# A helical minibinder against a winged helix-turn-helix domain

The target was a winged helix-turn-helix domain-containing protein from the Terrabacteria group: MLARIRVLTRRKGEVIIEKIEFGDLVLSLSTCELECNGKSIHLAYKEFEIMKLLMYHPKILTSKEELINSVWGNDREAIDNNVEAYISFLRKKLLFLKSKVTIKVIRKVGYHLEYSDA

The starting design was an 85-residue minibinder: SREEFRNMRRGYRGLVREARRALRSGRPTARQYQNFLYEIGDFQDFFAENGPGNADAEAALRRLRRYRRRFERAYARAKREEAAQ

The two are predicted to dock like this:
Amino acid sequence: MLARIRVLTRRKGEVIIEKIEFGDLVLSLSTCELECNGKSIHLAYKEFEIMKLLMYHPKILTSKEELINSVWGNDREAIDNNVEAYISFLRKKLLFLKSKVTIKVIRKVGYHLEYSDA
Amino acid sequence: SREEFRNMRRGYRGLVREARRALRSGRPTARQYQNFLYEIGDFQDFFAENGPGNADAEAALRRLRRYRRRFERAYARAKREEAAQ
């Protein structure tokens, strides 16, 4: 299943991307909330940025280095930031939402999303 | 697990370093403050769940509370200075 991007074009012809959808998930870009099955939960800043990247191209692997560069930038103190901590928080929030989306890791390659439509 | 706990400690330490940098600037923004508050919540929950009888988790909780208070005070000062201009 491919990601679906809801574009809300408003005011003066500007294109505004408000939501990204994949499987049973909807991520609100304006509120940083992840919604599933009538429930929603707020994502902390780095969780939101990671989830946004993963949901944008859910079947494409995103490397740990790419996550670090996108979320922490080129800050030297961020080089050893623990992406695994934020992935763990996201997995717990997906469980809370009872989502059928999982974050998969291919060791030494990267992360992607899977949706189990059963 | 021990690996999960190690990962959480590394992430929490990274967050504290970011907060220290913002506080040393003397002018933390509303965005920096809001981001910090959202970020520490999940770490606080993790360390509280693993806290009783774990000195490292208890120390992390105390340190996060101290940095939250410092950030809050610095942000409040910055807002008062803006209103006075």
């Amino acid at each position: 299943m491919l990601a679906r991007i809801r574009v809300l074009t408003r005011r003066k012809g500007e294109v505004i991307i408000e939501k990204i959808e994949f499987g049973d998930l909807v991520l609100s870009l304006s509120t940083c909330e992840l919604e599933c099955n009538g429930k929603s939960i707020h994502l902390a800043y780095k969780e939101f940025e990671i989830m946004k990247l993963l949901m944008y191209h859910p079947k494409i692997l995103t490397s740990k280095e790419e996550l670090i560069n996108s979320v922490w930038g080129n800050d030297r103190e961020a080089i050893d930031n623990n992406v695994e901590a934020y992935i763990s928080f996201l997995r717990k929030k997906l469980l809370f939402l009872k989502s059928k989306v999982t974050i998969k890791v291919i060791r030494k390659v990267g992360y992607h999303l899977e949706y189990s439509d059963a | 697990s021990r690996e999960e706990f190690r990962n959480m400690r590394r992430g929490y330490r990274g967050l504290v370093r970011e907060a220290r940098r913002a506080l040393r600037s003397g002018r933390p923004t509303a965005r920096q403050y809001q981001n910090f508050l959202y970020e520490i919540g999940d770490f606080q929950d993790f360390f509280a769940e693993n806290g009783p009888g774990n000195a490292d988790a208890e120390a992390a909780l105390r340190r996060l509370r101290r940095y939250r208070r410092r950030f809050e005070r610095a942000y409040a000062r910055a807002k008062r200075e803006e209103a006075a201009q």

The site was largely helical. The target's A85, Y86 and F89 formed a nonpolar and aromatic patch, bordered by the lysines K46, K92 and K93. To one side lay H42, A44 and Y45, and to another an acidic stretch running from D75 to D80. The binder faced this surface with its first two helices.

All structures and binding effects described here came from computation, not measurement. Each design was compared with the baseline, the best design up to that point. Mutations always refer to the binder.

## The aromatic patch and the H42 edge

The first design carried M8->L/F43->W. In helix 1, M8 had rested on the target's A85 and F89, while F43 in helix 2 had covered A85, Y86 and F89. When introduced into this binder, the pair improved predicted binding, and the design became the baseline. L8 lay against the target's E84 and A85, W43 hydrogen-bonded to Y86, and the binder's F46 reached F89. The indole, larger than a phenyl ring and able to donate a hydrogen bond, may have suited the patch, but neither mutation could be credited alone.

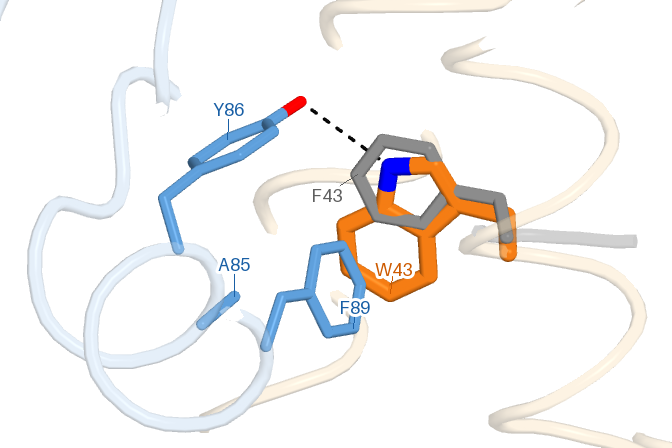
F43->W beside the target's A85, Y86 and F89, with the old side chain gray, the new one orange and target residues blue. In every panel, a dashed line is a polar contact in that particular model; the discussion ignores those that don't recur across predictions.

Next came R13->K/Y38->N. R13 in helix 1 had leaned on the target's D80, and Y38 in helix 2 on H42 and A44. Checked in silico, the design looked like a downgrade. K13 only grazed D80, while N38 stayed against A44 and hydrogen-bonded to H42. A small amide may have been a poor substitute for a broad ring, although the two effects were not separated.

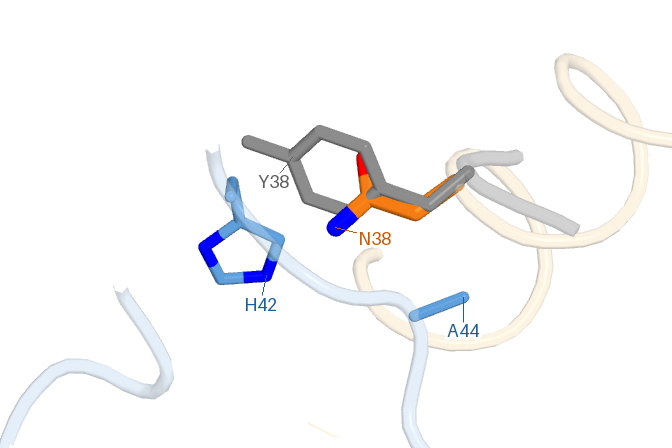
Y38->N beside the target's H42 and A44.

Y38->Q/E49->S replaced the same tyrosine along with a helix 2 glutamate that had formed a salt bridge with the target's K92. Introduced into the baseline, the pair produced a predicted loss in binding. Q38 still touched the target's H42 and A44, but S49 made no lasting contact. Losing the ring, the charge pair or both could have been responsible.

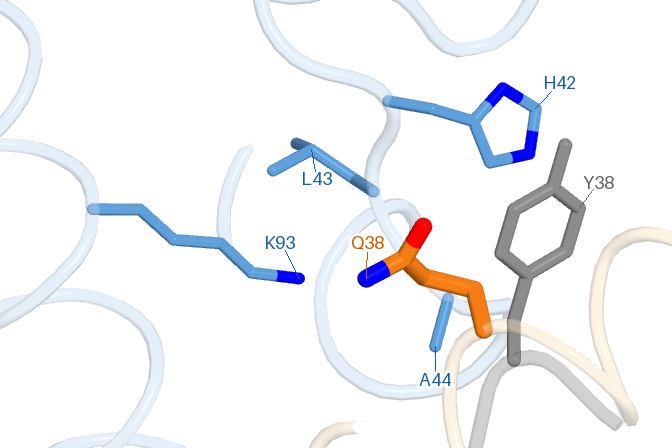
Y38->Q with the target's H42, L43, A44 and K93.

W43->F restored the original residue where tryptophan had contacted the target's A85, Y86 and F89. Binding was modeled for this reversion, which hurt it severely. The binder could no longer be placed on the target with confidence. Since phenylalanine had served alongside the binder's M8, the result suggested that it fitted poorly with L8 in particular.

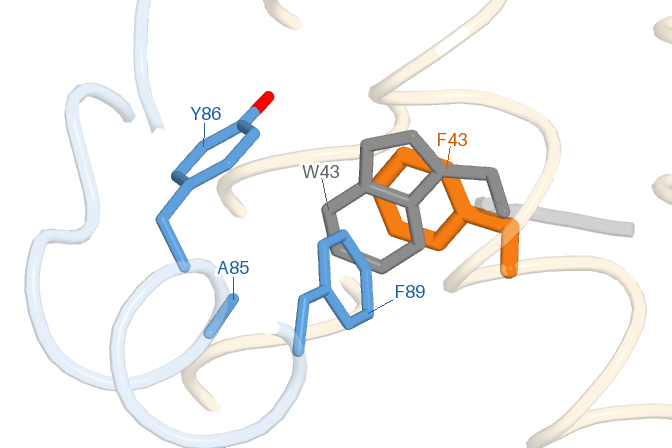
W43->F, laid onto the earlier design's pose, with the target's A85, Y86 and F89.

## The flank from Y45 to D80

In E18->Q/F46->L, the helix 1 glutamate had paired with the target's K46 while lying near the like-charged D75, and the helix 2 phenylalanine had touched F89. Modeling suggested that the binder lost a great deal of affinity. Q18 kept a hydrogen bond to the target's K46 and L46 still met F89, but the binder's L8 slipped away from E84. A salt bridge and an aromatic pairing had been given up together, so the cost could not be apportioned.

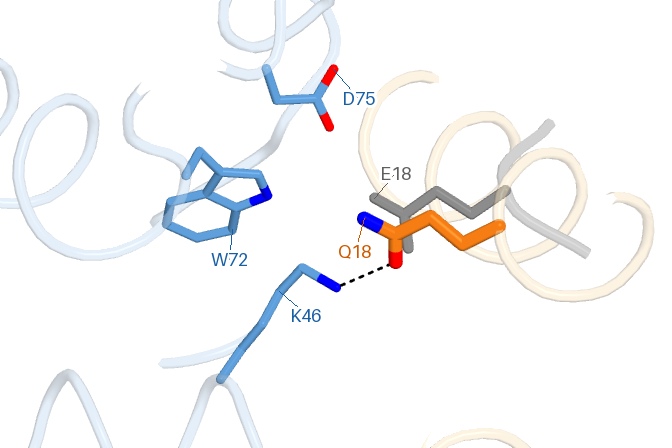
E18->Q with the target's K46, W72 and D75.

N35->D altered a helix 2 residue that had lain against the target's Y45 and hydrogen-bonded to its backbone. Per the model, binding moved upward, and this design became the baseline. D35 stayed against Y45 without the hydrogen bond. Farther away, the binder's G14 backbone bonded to the target's D80, and its R21 paired with D75. A small shift in the pose may have tightened that flank, but the local contacts did not explain the gain.

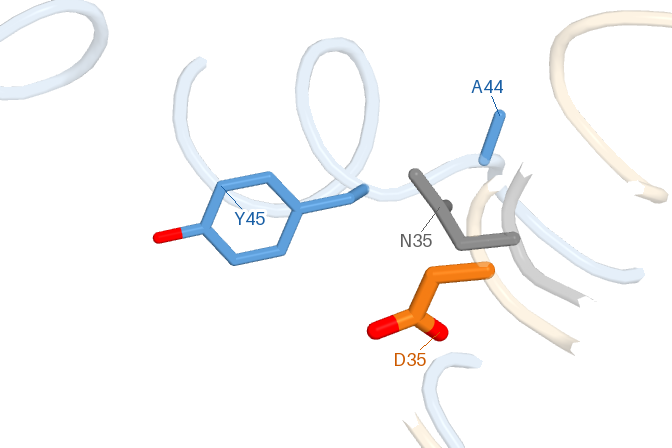
N35->D beside the target's A44 and Y45.

R17->D/E49->R reversed two charges. R17 in helix 1 had formed salt bridges with the target's D75 and D80, and E49 with K92. In this binder, the reversals were predicted to impair binding greatly. D17 had no stable partner, R49 sat against the positive K92, and the binder's G14 and R21 lost their links to the acidic stretch. Both mutations opposed the local charge of the target, a likely reason for so large a loss.

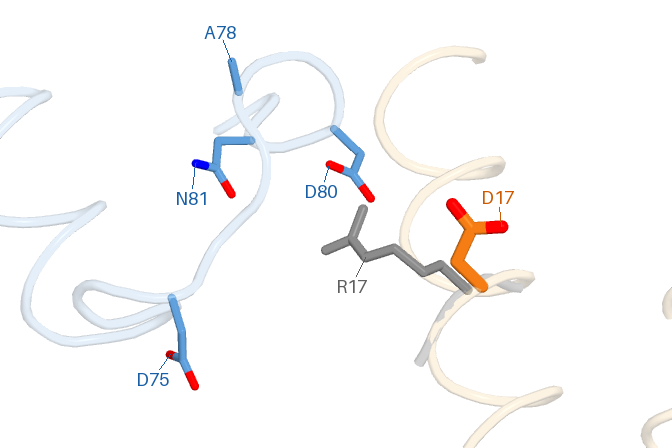
R17->D with the target's D75, A78, D80 and N81.

L8->I/E18->K changed a leucine that now touched the target's E84, A85 and S88, and the glutamate paired with its K46. On computational inspection, this looked like a major downgrade. I8 retained only A85, K18 merely brushed D80, and the binder's R17 and R21 both lost the target's D75. Reduced packing and the removal of a salt bridge probably combined to unsettle helix 1.

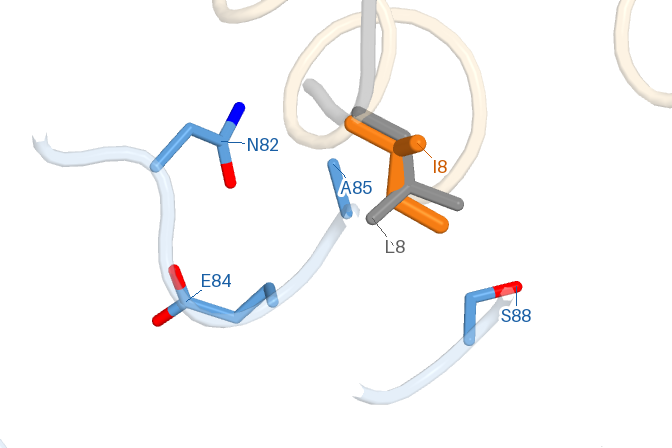
L8->I with the target's N82, E84, A85 and S88.

## The surface around A85 and Y86

L8->V shortened the side chain spanning the target's E84, A85 and S88. Placed in the baseline on its own, it produced a loss in computed binding. V8 reached only A85, and the binder's G14 lost its backbone bond to the target's D80. With W43 in the binder, valine was apparently too short to replace leucine's contacts.

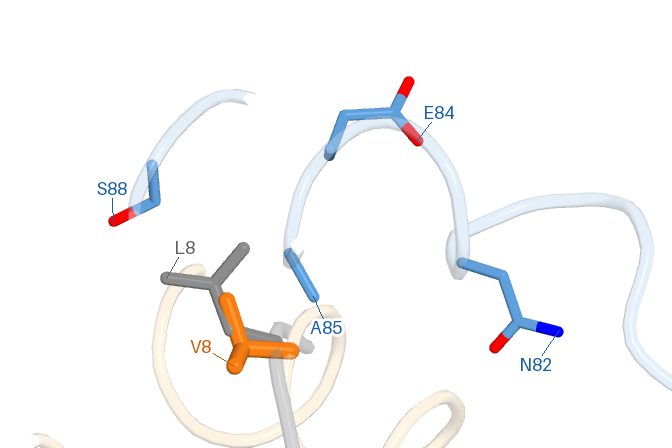
L8->V with the target's N82, E84, A85 and S88.

L8->V/E49->P combined that shortening with replacement of the glutamate facing the target's K92. Binding was evaluated for the pair, which hurt it in the prediction. V8 again touched only A85, P49 made no sustained contact, and the binder's W43 lost its packing against the target's Y86. Proline carries no charge and tends to disturb helices, but valine alone had already been unfavorable, so proline's share was uncertain.

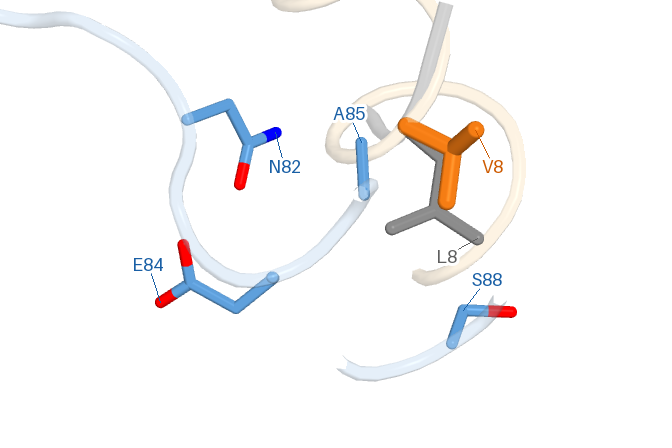
L8->V, from the design with E49->P, beside the target's N82, E84, A85 and S88.

E39->D removed one methylene from a helix 2 residue that had formed a salt bridge with the target's K46 and both touched and hydrogen-bonded to Y86. Modeling indicated that the binder lost much of its affinity. D39 held Y86 but not K46, and the binder's R17 traded the target's D80 for E77. The charge was unchanged, so the shorter reach seemed to be the cause.

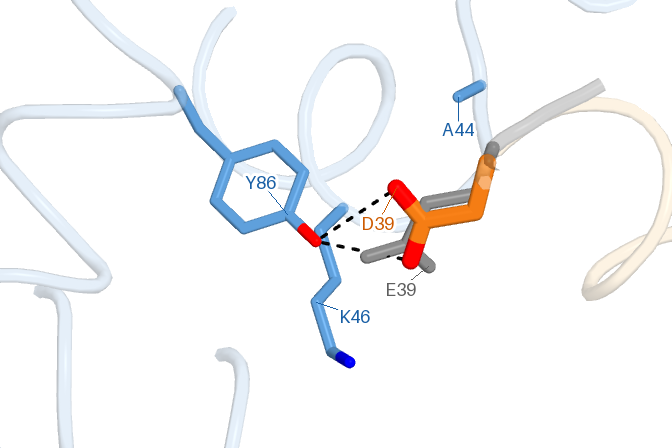
E39->D with the target's A44, K46 and Y86.

L8->V/W43->F made two nonpolar residues smaller. L8 had touched the target's E84, A85 and S88, and W43 had covered A85, Y86 and F89. Per the model, binding rose, and the design became the baseline. V8 now reached F89 as well as A85, F43 lay against Y86 and F89, and the binder's E4 and N7 picked up the target's S88 and E84, respectively.

Each mutation had been unfavorable alone, although W43->F had been tested before D35 was present. The two positions therefore appeared to be coupled. The smaller ring may have let helix 1 settle so that valine could reach the target's F89, a contact M8 had made beside F43 in the starting design.

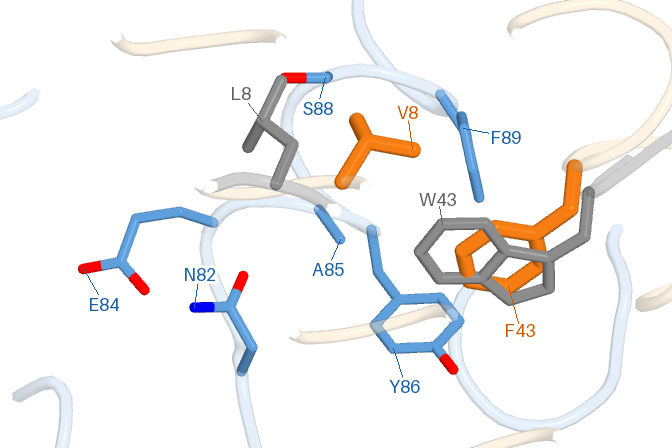
L8->V/W43->F with the target's N82, E84, A85, Y86, S88 and F89.

## The D80 loop and the neighboring core

R13->K exchanged one positive residue for another at a position now only just in contact with the target's D80. When introduced into this binder, it had essentially no effect on predicted binding. K13 had no regular partner, and the binder's R17 lost its salt bridge to D80 without evident cost. Position 13 seemed peripheral, which pointed to Y38->N as the likelier liability in the earlier pair.

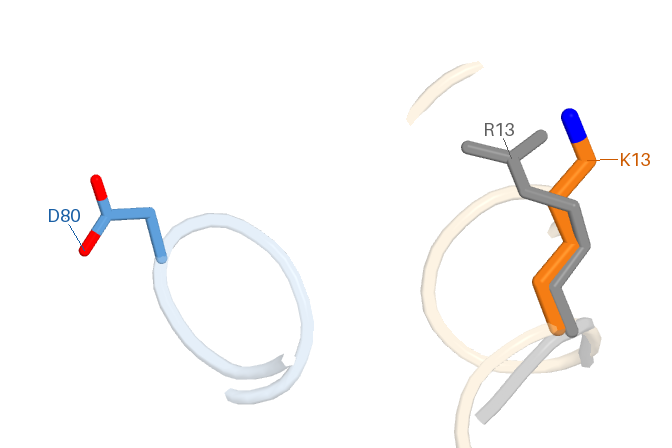
R13->K near the target's D80.

F43->V removed the ring lying against the target's Y86 and F89. Checked in silico, it looked like a severe downgrade. No reliable binding arrangement emerged. Valine preserved nonpolar character but was probably too small to span the target's two aromatic residues.

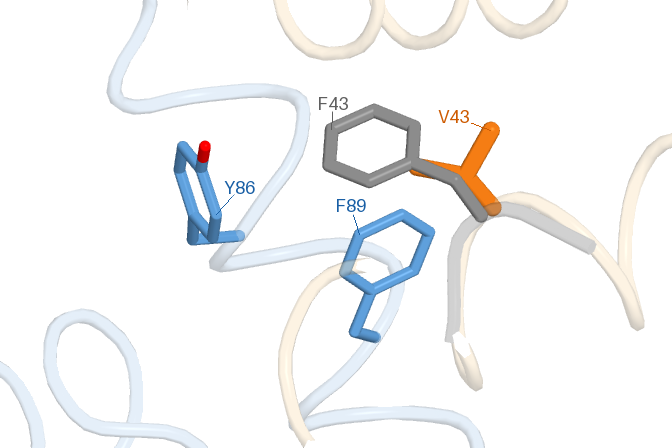
F43->V, laid onto the earlier design's pose, with the target's Y86 and F89.

G14->T/Y38->T added a side chain where helix 1 had skimmed the target's D80, and shrank the residue resting on H42 and A44. Introduced into the baseline, the pair lowered predicted binding. T14 hydrogen-bonded to the target's N82 and T38 kept both neighbors, but the binder's R10, R17 and E18 lost contacts with the target's N82, D80 and W72, respectively. Threonine may have crowded the loop at position 14 or covered too little surface at 38.

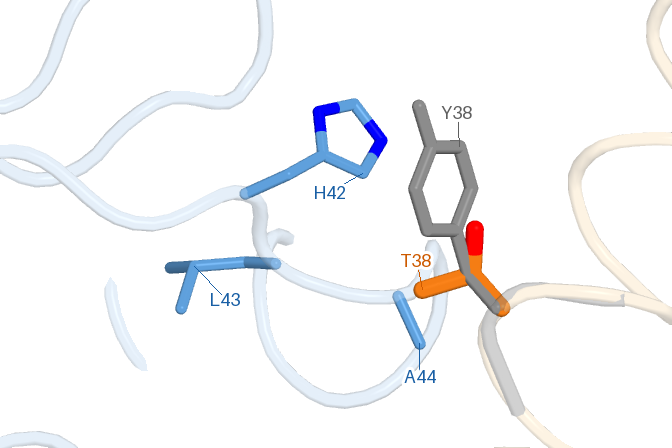
Y38->T with the target's H42, L43 and A44.

## The K46 pocket and its rim

R10->S/E18->Q neutralized two helix 1 residues. R10 had leaned on the target's N82, while E18 had paired with K46 and hydrogen-bonded to W72, close to D75. Binding was computed for the pair, which neither helped nor hurt it appreciably. S10 still touched N82, and Q18 hydrogen-bonded to K46. Relief from repulsion by the target's D75 may have offset the lost salt bridge. This tolerance cast suspicion on F46->L in the earlier design containing Q18, although the baselines differed.

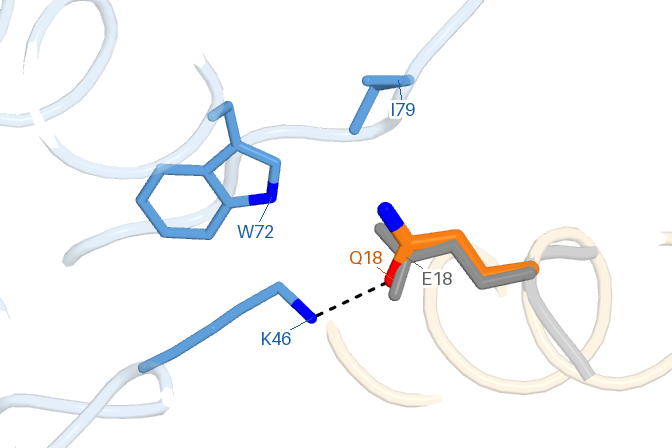
E18->Q with the target's K46, W72 and I79.

E18->K/F46->Y reversed the charge facing the target's K46 and added a hydroxyl to the ring touching its F89. Modeling suggested that the binder lost affinity. K18 gained a salt bridge with the target's D75 but sat near the positive K46, while Y46 still met F89. Repulsion between the lysines was a plausible cause, though the hydroxyl could also have contributed.

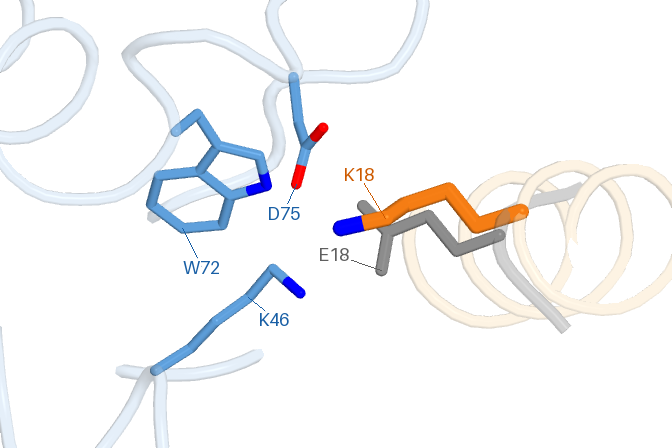
E18->K with the target's K46, W72 and D75.

E39->D was revisited on the baseline containing V8 and F43, where glutamate again linked the target's K46 and Y86. Per the model, binding moved downward. This time D39 kept K46 and lost Y86, the reverse of its earlier behavior. Taken together, the two designs suggested that aspartate could reach either partner, but only glutamate could hold both.

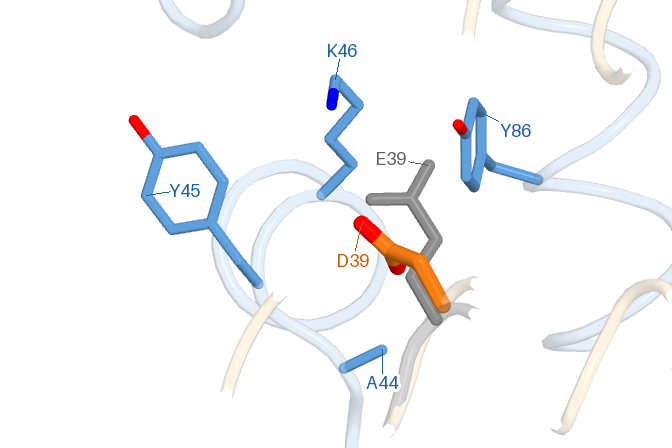
E39->D with the target's A44, Y45, K46 and Y86.

R13->L put a nonpolar residue in place of the arginine at the fringe of the target's D80. In this binder, it left predicted binding about the same, and the baseline stood. L13 made no persistent contact, consistent with a position that contributed little to the interface.

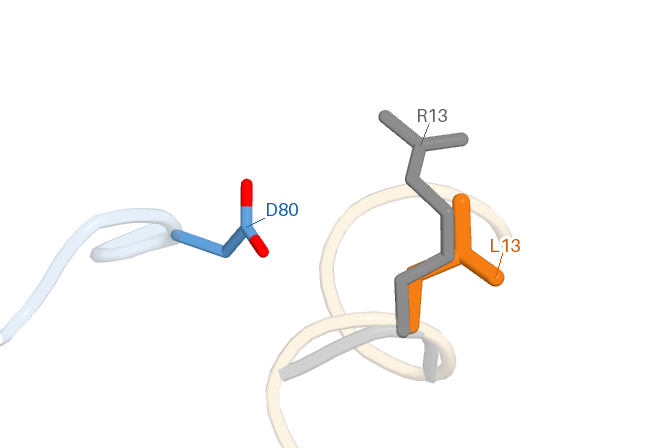
R13->L near the target's D80.

## What the target wants from a binder

The best design differed from the start only by M8->V/N35->D, position 43 having returned to phenylalanine. It was predicted to bind far better than the starting design, with a confidently modeled interface.

Its sequence was: SREEFRNVRRGYRGLVREARRALRSGRPTARQYQDFLYEIGDFQDFFAENGPGNADAEAALRRLRRYRRRFERAYARAKREEAAQ

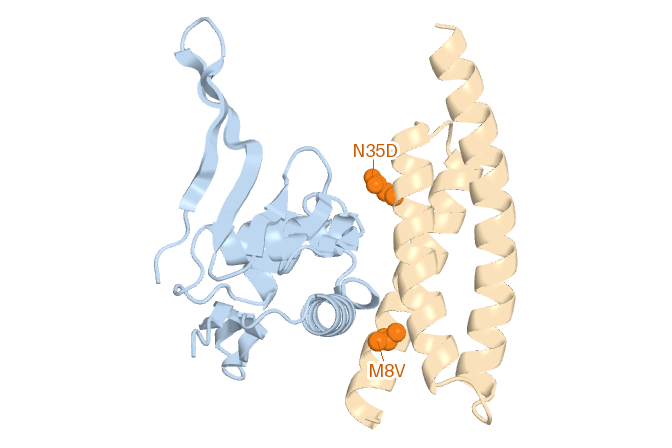
The final complex, with the target pale blue, the binder pale orange and the side chains that differ from the start as orange spheres.

The predictions favored an aromatic residue at binder position 43, against the target's Y86 and F89, with a matching nonpolar residue at position 8 over A85. V8 with F43 did best, followed by L8 with W43, while the crossed combinations fared worse. They also favored the binder's E39, long enough to join the target's K46 and Y86, and D35 beside the target's Y45.

Around this core, the predictions favored complementary charges, with the binder's R17 and R21 toward the target's D80 and D75, and its E49 toward K92. Binder position 18 accepted glutamate or, in one setting, glutamine. Every design replacing the binder's Y38, F46 or E49 did worse, though always with a second mutation present. Position 13 was permissive, and position 10 appeared to be. The changes to avoid, on this computed evidence, were a small side chain at 43, aspartate at 39, charge reversals at 17, 18 or 49, and choosing position 8 without regard to position 43.